Reworking a nanobody against a PqqD family protein, one variant at a time

The target is a PqqD family protein from Candidatus Schekmanbacteria, and the sequence used here may be only one domain of it. The best-known members of this family are small proteins that carry a precursor peptide during synthesis of the cofactor PQQ.

Target sequence: MLNNESIVEKNPSILCTELDNEAVLLDLETKCYYGLNEVALQIWNLINGTRKINSIAENICKLFEVAPEKALGSVTKLVKEFEDNGLVTVKSSSGNKPE

The binder is a nanobody of 124 residues. Both chains are numbered sequentially from their first residue, so the nanobody numbers don't follow an antibody numbering scheme.

Starting nanobody sequence: EVQLVESGGGLVQPGGSLRLSCAASGRDFIVISMGWYRQAPGKGRELVAGIEVLGGSTGYADSVKGRFTISRDNAKNTLYLQMNSLRPEDTAVYYCAFRILDRLGSLTPSKEYWGQGTLVTVSS

Nothing here has been tested at the bench: the structures are modelled, each effect on binding is a model's prediction, and whether any of these designs really binds is unknown.

The site on the target is a mixed surface. Its strands supply Leu19, Glu22, Val24 and the run from Lys31 to Leu36, including Tyr33, Tyr34 and Gly35. Asn37 and Leu87 sit in loops, while Ala40, Leu78, Glu81, Phe82 and Asn85 come from helices. So there are greasy and aromatic patches, two acidic residues, and strand backbone that is open to hydrogen bonding.

In the starting model, the nanobody's CDR3 does most of the work. Leu107 sits against target Tyr34, Glu81, Phe82 and Leu87, and Leu101 covers Val24, Tyr34 and Gly35. Arg103 forms a salt bridge with Glu22, and Pro109 rests on Tyr34. The backbones of Ser106, Thr108 and Ser110 pair with those of Asn37, Gly35 and Tyr33. Ile32 in CDR1 and Leu54 in CDR2 add contacts around Val24. This design is the first current lead.

The first variant carries four mutations. In CDR1, p.Ile30Met replaces a residue that only grazes target Glu22, and p.Ile32Met replaces one that lies against Val24 and Tyr33. In CDR2, p.Leu54Ser changes the leucine on Val24. In CDR3, p.Thr108Arg changes the residue whose backbone pairs with Gly35. This set is predicted to weaken binding greatly, so the starting design remains the current lead. The model can't place the four new residues reliably, so there are no new contacts to read. One likely contributor is serine at 54, which is small and polar where leucine offered a greasy surface to Val24, but the four changes can't be separated.

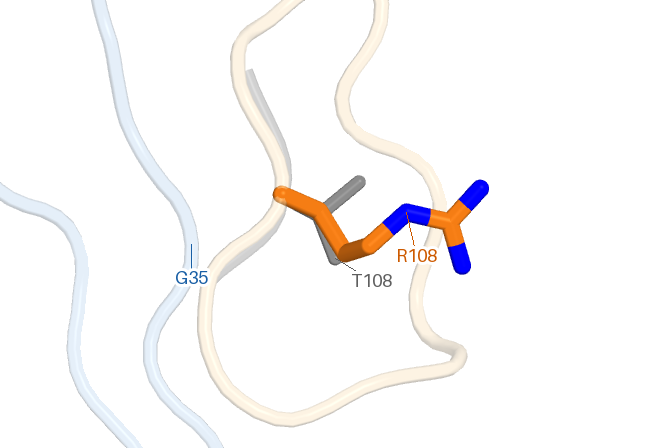
Close-up of p.Thr108Arg near target Gly35, with the old side chain in gray, the new one in orange and the target's residue in blue. Only one of the repeated predictions is pictured each time, with dashes for its possible hydrogen bonds; the text goes by what most predictions agree on, which may be fewer bonds.

The second variant works within CDR3. p.Leu107Met alters the leucine held against target Tyr34, Glu81, Phe82 and Leu87. p.Ser110Thr alters a residue that touches Tyr33 and also pairs with it backbone to backbone. Predicted binding is weaker, and the lead is unchanged. Neither new residue has a trustworthy position in the model. Both swaps are chemically mild, so the contacts don't explain the loss or show which mutation matters more.

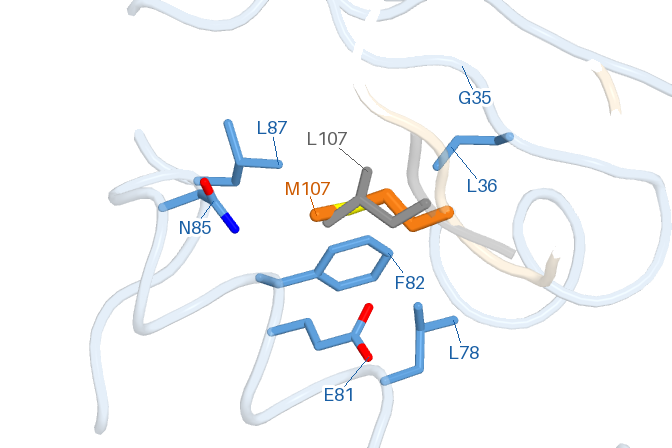
Close-up of p.Leu107Met with target residues Gly35, Leu36, Leu78, Glu81, Phe82, Asn85 and Leu87.

A single mutation follows, p.Arg103Lys in CDR3. The arginine makes the salt bridge with target Glu22, and lysine keeps the positive charge on a different side chain. This change is predicted to strengthen binding, and it becomes the current lead. Oddly, Lys103 has no steady contact with the target in this model. Its neighbor Leu104 now touches Glu22 and Gly35, and the backbone pairing with Asn37 passes from Ser106 to Gly105. A small resettling of the loop may be what helps, but the contacts alone don't account for a gain that comes with a lost salt bridge.

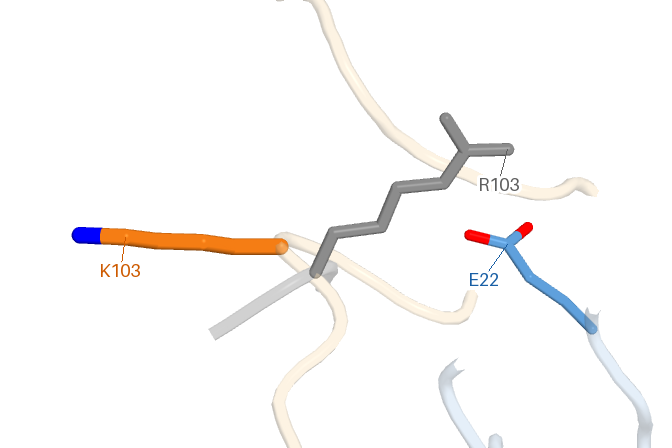
Close-up of p.Arg103Lys beside target Glu22.

From that lead, four mutations go in together. p.Ile30Arg replaces a CDR1 residue that only grazes target Leu19 and Glu22. p.Ile32Val trims the isoleucine lying on Val24 and Tyr33. p.Ser33Glu changes a serine with no steady contact. p.Thr108Asn, in CDR3, changes the residue whose backbone pairs with Gly35. The combination is predicted to boost binding, and it is carried forward as the current lead. Arg30 now lies along Leu19, Val32 keeps Tyr33 but gives up Val24, and Glu33 both touches Tyr33 and hydrogen-bonds to it. Asn108 keeps the backbone pairing. Elsewhere in CDR3, Leu101 reaches Tyr33, Lys103 forms the salt bridge with Glu22, and Ser106 takes back the pairing with Asn37 from Gly105, while Leu104 loses its contacts. A plausible reason is that longer, charged side chains at 30 and 33 reach target residues the old ones didn't hold, though no single mutation can claim the gain.

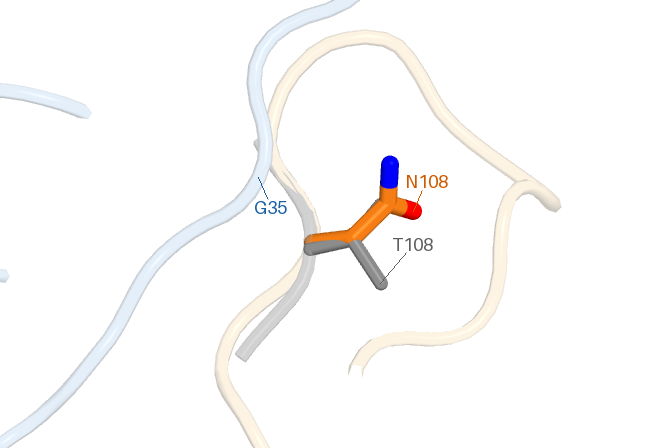
Close-up of p.Thr108Asn near target Gly35.

Next comes p.Leu101Phe on its own. This CDR3 leucine sits against target Val24, Tyr33, Tyr34 and Gly35. The aromatic replacement is predicted to diminish binding by a large margin, so the leucine stays. Phe101 still meets Val24, Tyr34 and Gly35 but drops Tyr33, while Glu52 in CDR2 gains a hydrogen bond to Tyr33. The bulkier, flat ring may simply suit this spot less well than leucine, since the modest change in contacts doesn't explain so large a drop.

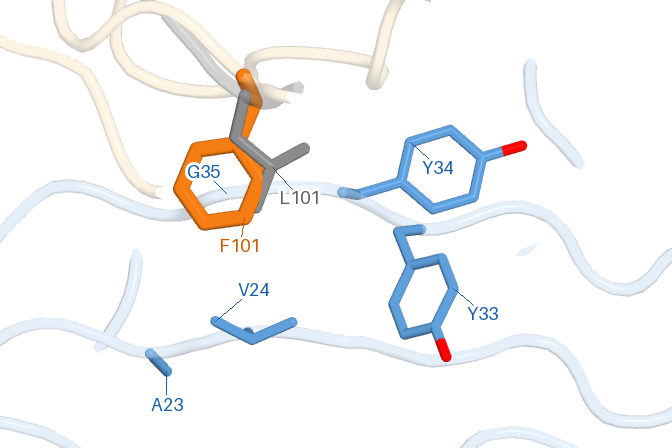
Close-up of p.Leu101Phe with target residues Ala23, Val24, Tyr33, Tyr34 and Gly35.

Another variant combines four mutations. p.Glu33Phe removes the glutamate that touches and hydrogen-bonds target Tyr33. p.Leu107Tyr changes the leucine on Tyr34, Glu81, Phe82 and Leu87. p.Asn108Met changes the backbone partner of Gly35. p.Ser110Tyr changes a serine that touches Tyr33, pairs with it through the backbone, and also hydrogen-bonds to its backbone through the side chain. Predicted binding is much weaker, and the current lead holds. None of the four new residues is placed with confidence. Phenylalanine can't replace the side-chain hydrogen bond that glutamate made, which may be part of the trouble, but the blame can't be divided.

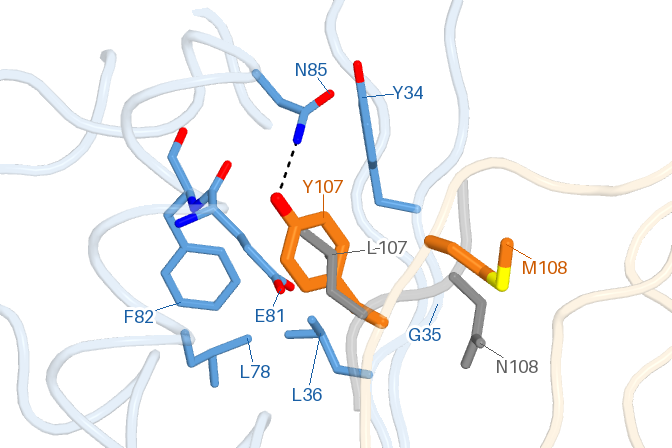
Close-up of p.Leu107Tyr and p.Asn108Met with target residues Tyr34, Gly35, Leu36, Leu78, Glu81, Phe82 and Asn85.

The following set is p.Arg30Lys, p.Ser106Val, p.Asn108Lys and p.Ser110Arg. Arg30 lies on target Leu19. Ser106 hydrogen-bonds to Asn37 through both backbone and side chain. Asn108 pairs with the backbone of Gly35, and Ser110 has the Tyr33 contacts just described. The model expects a large loss of binding, and the variant is dropped. No dependable contacts can be read for the new residues. Valine has no side-chain group able to hydrogen-bond Asn37, which is a reasonable partial explanation, though three other mutations came with it.

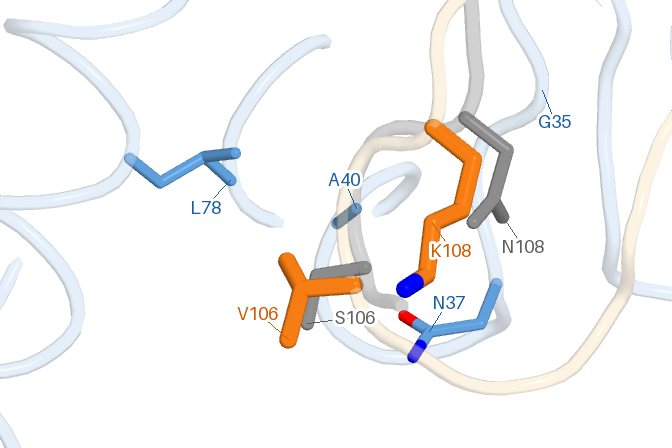
Close-up of p.Ser106Val and p.Asn108Lys with target residues Gly35, Asn37, Ala40 and Leu78.

Here the mutations are p.Val32Phe and p.Glu33Val in CDR1, with p.Ser106Tyr and p.Pro109Trp in CDR3. Val32 and Glu33 both rest on target Tyr33, and the glutamate also hydrogen-bonds to it. Ser106 holds Asn37 as before, and Pro109 sits on Tyr34. The combination is predicted to weaken binding severely, so nothing is kept. The new side chains have no settled place in the model. Three of them are much larger than what they replace, so crowding is a fair guess, but the model doesn't show where it would occur.

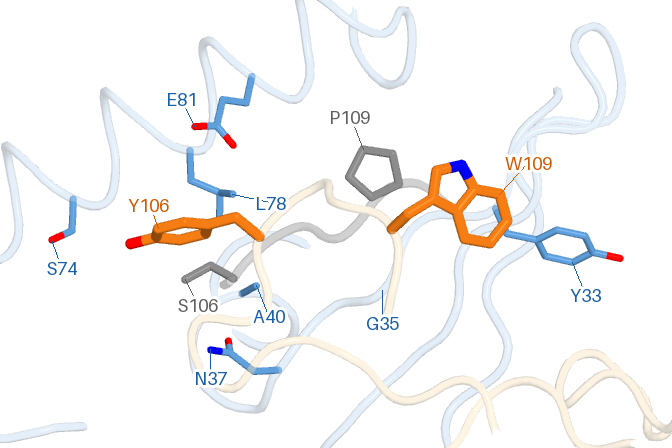
Close-up of p.Ser106Tyr and p.Pro109Trp with target residues Tyr33, Gly35, Asn37, Ala40, Ser74, Leu78 and Glu81.

Two CDR3 serines change in the next variant. p.Ser106Asp alters the residue bonded to target Asn37 through backbone and side chain. p.Ser110Gln alters the one that touches Tyr33 and is hydrogen-bonded to its backbone. Predicted binding is stronger, and this pair becomes the current lead. Asp106 keeps both hydrogen bonds and also lies against Asn37. Gln110 keeps its bonds and its contact with Tyr33, and adds Cys32. In exchange, Arg99 no longer touches Tyr33 and Leu101 no longer touches Gly35. The likely benefit is that both side chains are larger yet still polar, so they cover more of the target without giving up hydrogen bonds. The two weren't tried apart.

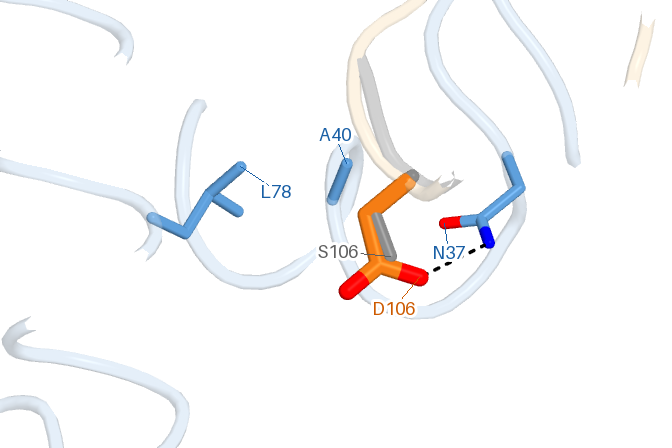
Close-up of p.Ser106Asp with target residues Asn37, Ala40 and Leu78.

Four positions then change at once: p.Val32Thr, p.Lys103Thr, p.Asp106Gly and p.Leu107Asp. Val32 rests on target Tyr33, Lys103 has its salt bridge with Glu22, Asp106 holds Asn37, and Leu107 covers Tyr34, Glu81, Phe82 and Leu87. This variant is predicted to diminish binding drastically, and the lead stands. The model offers no firm position for any of the replacements. Aspartate at 107 would put a negative charge beside greasy residues and the acidic Glu81, while threonine at 103 can't form a salt bridge, so several losses probably add up.

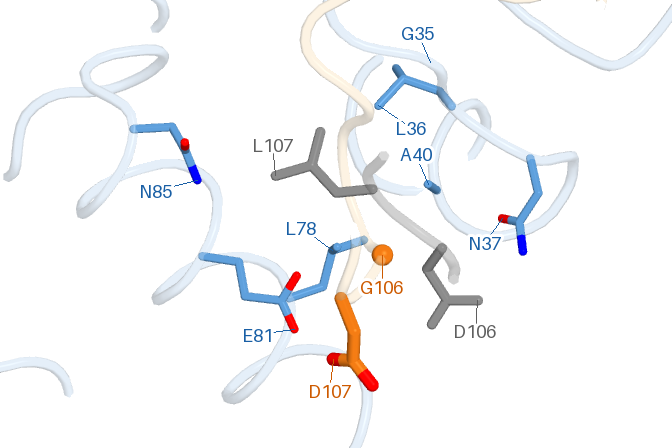
Close-up of p.Leu107Asp and p.Asp106Gly, laid onto the earlier design's pose, with target residues Gly35, Leu36, Asn37, Ala40, Leu78, Glu81 and Asn85.

p.Glu33Met and p.Leu101Ser are tried together. In the current lead, Glu33 lies against target Tyr33 without a steady hydrogen bond, and Leu101 covers Val24, Tyr33 and Tyr34. Binding is again predicted to be far weaker, and the mutations are discarded. Neither residue can be placed reliably. Serine is too small and polar to replace leucine's greasy contact, which may explain some of the result, but methionine's share is unknown.

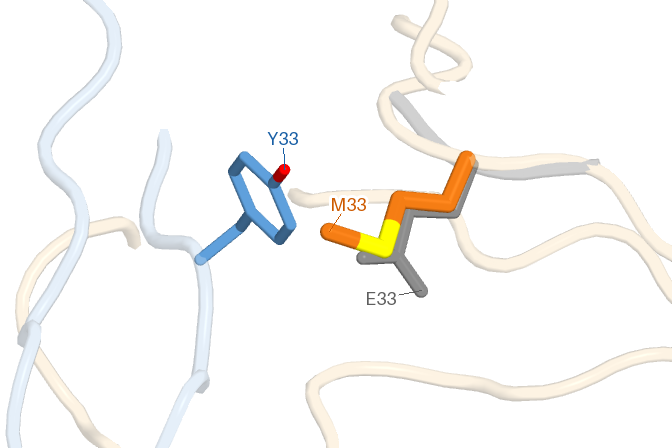
Close-up of p.Glu33Met, laid onto the earlier design's pose, with target Tyr33.

This variant has p.Glu52Asp in CDR2 along with p.Lys103Arg, p.Asp106Ser and p.Gln110Ser in CDR3, the last three restoring residues of the starting design. Glu52 only grazes target Tyr33, Lys103 bridges to Glu22, Asp106 holds Asn37, and Gln110 covers Cys32 and Tyr33. The set is predicted to weaken binding, though less drastically than many of the others, and the lead is kept. Arg103 forms the same salt bridge and Asp52 still only grazes Tyr33. Ser106 and Ser110 keep their hydrogen bonds but lose the added contacts with Asn37 and Cys32, while Arg99 regains Tyr33 and Leu101 regains Gly35. The smaller serines probably cover less of the target, although all four changes came together.

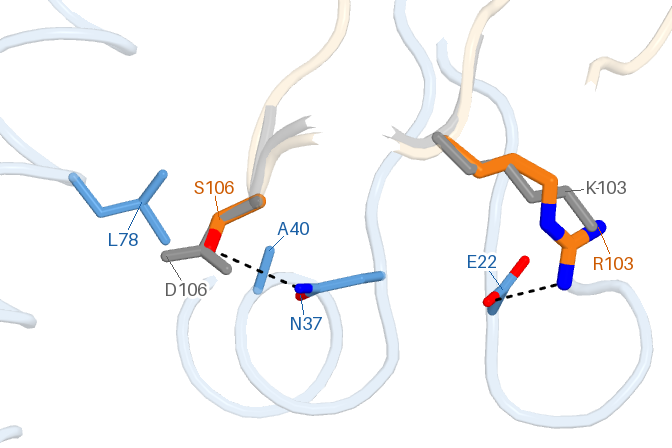
Close-up of p.Asp106Ser and p.Lys103Arg with target residues Glu22, Asn37, Ala40 and Leu78.

Another four-way change joins p.Leu54Tyr, p.Leu101Ile, p.Lys103Gly and p.Leu107Tyr. Leu54 sits on target Val24, Leu101 on Val24, Tyr33 and Tyr34, and Leu107 on Tyr34, Glu81, Phe82 and Leu87, while Lys103 bridges to Glu22. Predicted binding falls sharply, and the lead doesn't change. The whole nanobody shifts on the target. Tyr54 meets Val24 and Tyr33, Ile101 meets Tyr34 and Gly35, Gly103 merely grazes Asn37, and Tyr107 keeps only Glu81. Glu33 also loses Tyr33, and Asp106 loses part of its hold on Asn37. Glycine has no charge to offer Glu22, and the larger, more polar tyrosine seems a poor stand-in for leucine at 107, but the shift blurs any finer account.

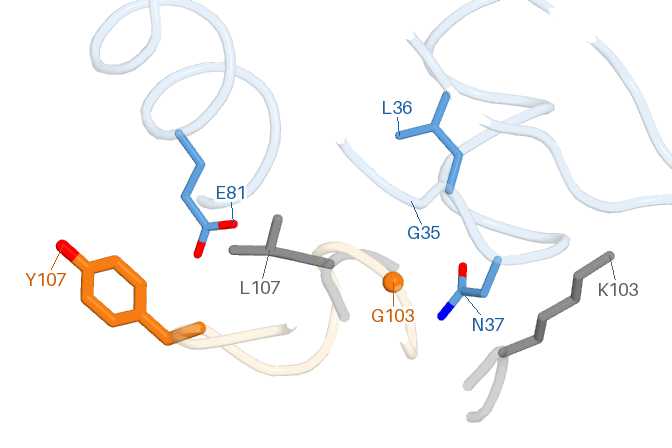
Close-up of p.Leu107Tyr and p.Lys103Gly, with the old binder laid onto the new pose, and target residues Gly35, Leu36, Asn37 and Glu81.

Now the mutations are p.Val32Pro, p.Glu52Val, p.Lys103Asp and p.Leu107Gly. Val32 rests on target Tyr33, Glu52 grazes the same tyrosine, Lys103 bridges to Glu22, and Leu107 fills the area around Tyr34, Glu81, Phe82 and Leu87. A large loss of binding is predicted, and the lead remains. The replacements have no dependable placement. Aspartate at 103 would set a negative charge near the negative Glu22, and glycine at 107 has no side chain to cover the greasy patch. Both probably hurt, in unknown proportion.

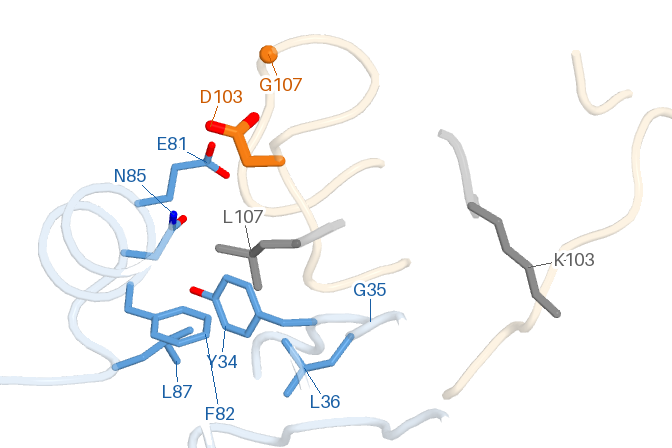
Close-up of p.Leu107Gly and p.Lys103Asp, laid onto the earlier design's pose, with target residues Tyr34, Gly35, Leu36, Glu81, Phe82, Asn85 and Leu87.

A more aromatic variant carries p.Arg30Tyr, p.Val32Met, p.Asn108Phe and p.Gln110Phe. Arg30 lies on target Leu19, Val32 on Tyr33, Asn108 pairs with the backbone of Gly35, and Gln110 covers Cys32 and Tyr33 with added hydrogen bonds. It is predicted to weaken binding by a wide margin and isn't carried forward. Yet the contacts look rich. Tyr30 keeps Leu19 and hydrogen-bonds to Glu22, Met32 touches Val24 and Tyr33, and Phe108 keeps its pairing while covering Gly35, Leu36 and Asn37. Phe110 keeps Cys32, Tyr33 and the backbone pairing, losing only the side chain's hydrogen bond. That one loss hardly explains the size of the drop, so more contacts don't guarantee a better prediction.

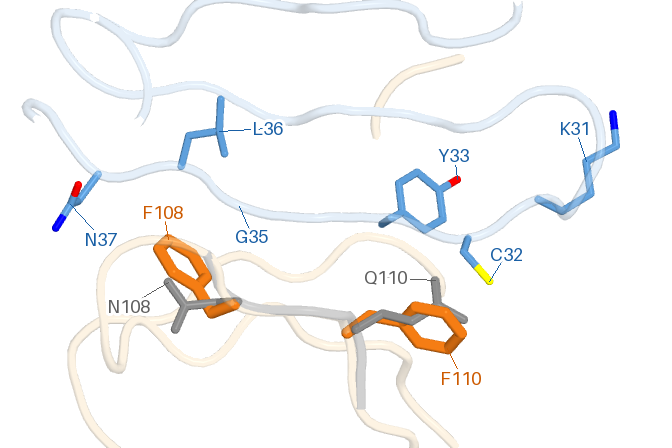
Close-up of p.Asn108Phe and p.Gln110Phe with target residues Lys31, Cys32, Tyr33, Gly35, Leu36 and Asn37.

p.Leu54Asn is tested alone. This CDR2 leucine has one steady partner, target Val24. The swap is predicted to diminish binding greatly, so leucine is retained. The model no longer places residue 54 with confidence. Asparagine is polar where Val24 offers only a greasy surface, which is the likeliest reason, and here no other mutation shares the blame.

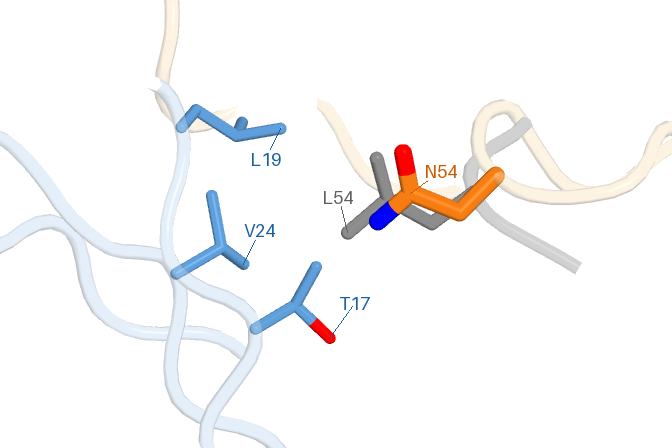
Close-up of p.Leu54Asn, laid onto the earlier design's pose, with target residues Thr17, Leu19 and Val24.

Two neighbors in CDR3 change next, p.Asp106Met and p.Leu107Glu. Asp106 bonds to and lies against target Asn37, and Leu107 covers Tyr34, Glu81, Phe82 and Leu87. Predicted binding is far weaker, and the lead is untouched. Neither new side chain is placed reliably. Methionine can't renew aspartate's side-chain hydrogen bond, and glutamate brings a negative charge to a greasy area beside Glu81. Either or both could be responsible.

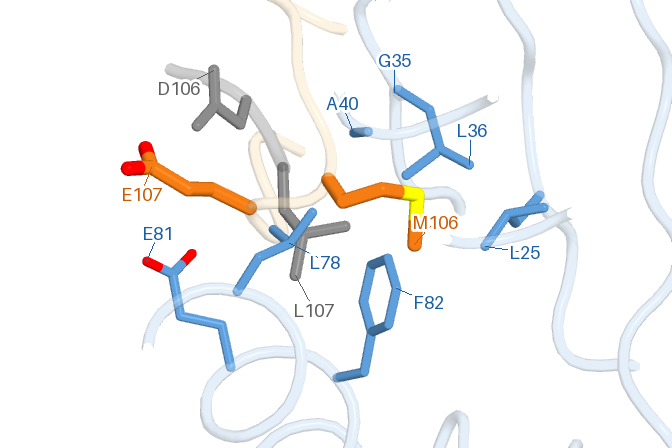
Close-up of p.Asp106Met and p.Leu107Glu, laid onto the earlier design's pose, with target residues Leu25, Gly35, Leu36, Ala40, Leu78, Glu81 and Phe82.

p.Glu33Asp is a single mutation in CDR1, where the glutamate lies against target Tyr33. It keeps the charge and shortens the side chain. The model expects a marked loss of binding, and the glutamate stays. Asp33 has no steady contact with the target, and the salt bridge between Lys103 and Glu22 disappears too, while the backbone of Gly105 gains a hydrogen bond to Asn37. The shorter side chain probably fails to reach Tyr33. Why the salt bridge goes as well isn't clear from the contacts.

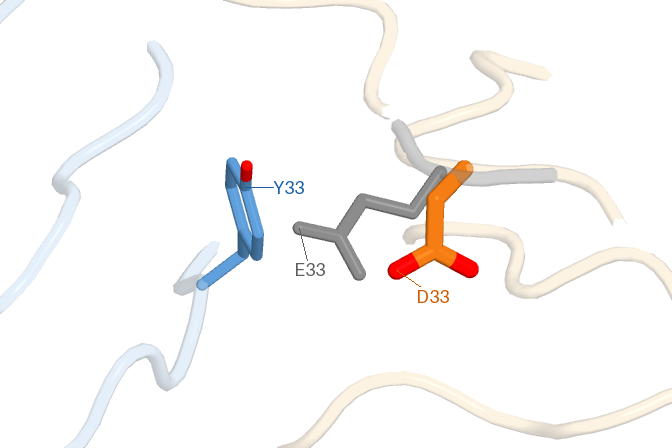
Close-up of p.Glu33Asp with target Tyr33.

The same position is then changed to a large aromatic residue, p.Glu33Trp, again replacing the glutamate that lies against target Tyr33. Predicted binding is essentially unchanged, so the current lead is kept. Trp33 only grazes Tyr33, and the contacts don't show what makes up for the weaker touch. Size may partly stand in for charge here, but that is a guess.

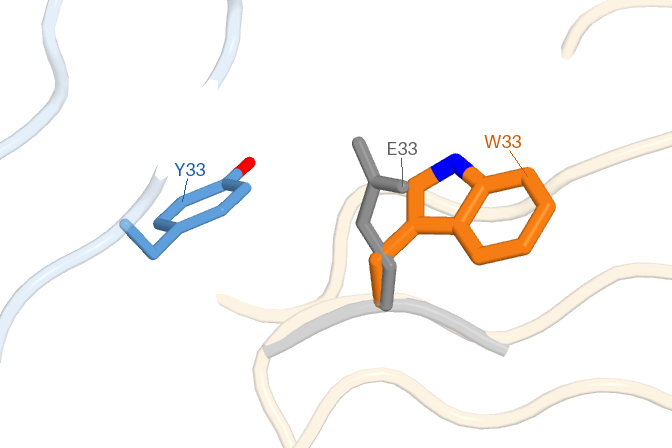
Close-up of p.Glu33Trp with target Tyr33.

That closes the series. The overall best is the variant that introduced p.Ser106Asp and p.Ser110Gln, on top of p.Arg103Lys, p.Ile30Arg, p.Ile32Val, p.Ser33Glu and p.Thr108Asn. Its binding is predicted to be far stronger than that of the starting design, and its modelled interface is confident.

Final nanobody sequence: EVQLVESGGGLVQPGGSLRLSCAASGRDFRVVEMGWYRQAPGKGRELVAGIEVLGGSTGYADSVKGRFTISRDNAKNTLYLQMNSLRPEDTAVYYCAFRILDKLGDLNPQKEYWGQGTLVTVSS

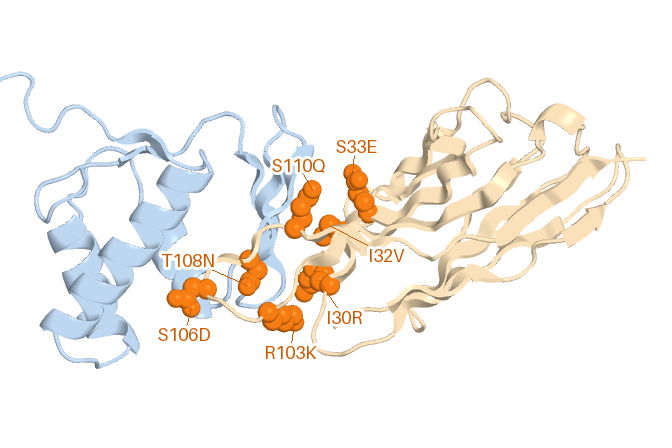
The whole final complex, with the target in pale blue, the binder in pale orange, and the side chains that differ from the start as orange spheres.

What does this target want from a binder? The predictions favor a greasy core. Leucine at 101, against target Val24, Tyr33 and Tyr34, and leucine at 54, against Val24, have the clearest support, because phenylalanine at 101 and asparagine at 54 each do badly alone. Leucine at 107 suits the patch formed by Tyr34, Glu81, Phe82 and Leu87. Methionine, tyrosine, aspartate, glycine and glutamate there all appear in weaker variants, though always with other mutations.

Around that core, polar and charged side chains need the right reach. At 33, glutamate is favored over the shorter aspartate, and tryptophan does about as well as glutamate. At 103, lysine is predicted to beat arginine in the starting design and later pairs with Glu22. Neutral or acidic residues there occur only in losing combinations. At 106 and 110, aspartate and glutamine extend the contacts with Asn37, Cys32 and Tyr33 while keeping the hydrogen bonds, and their gain belongs to the pair. Asparagine at 108 keeps the backbone pairing with Gly35, and arginine at 30 lies along Leu19, but neither has been shown to help by itself.

The things to avoid are polar residues at 54, a phenylalanine at 101 and a shortened acid at 33. More tentatively, avoid acidic residues near Glu22 or Glu81, and bulky aromatics spread along CDR3, even when they seem to add contacts.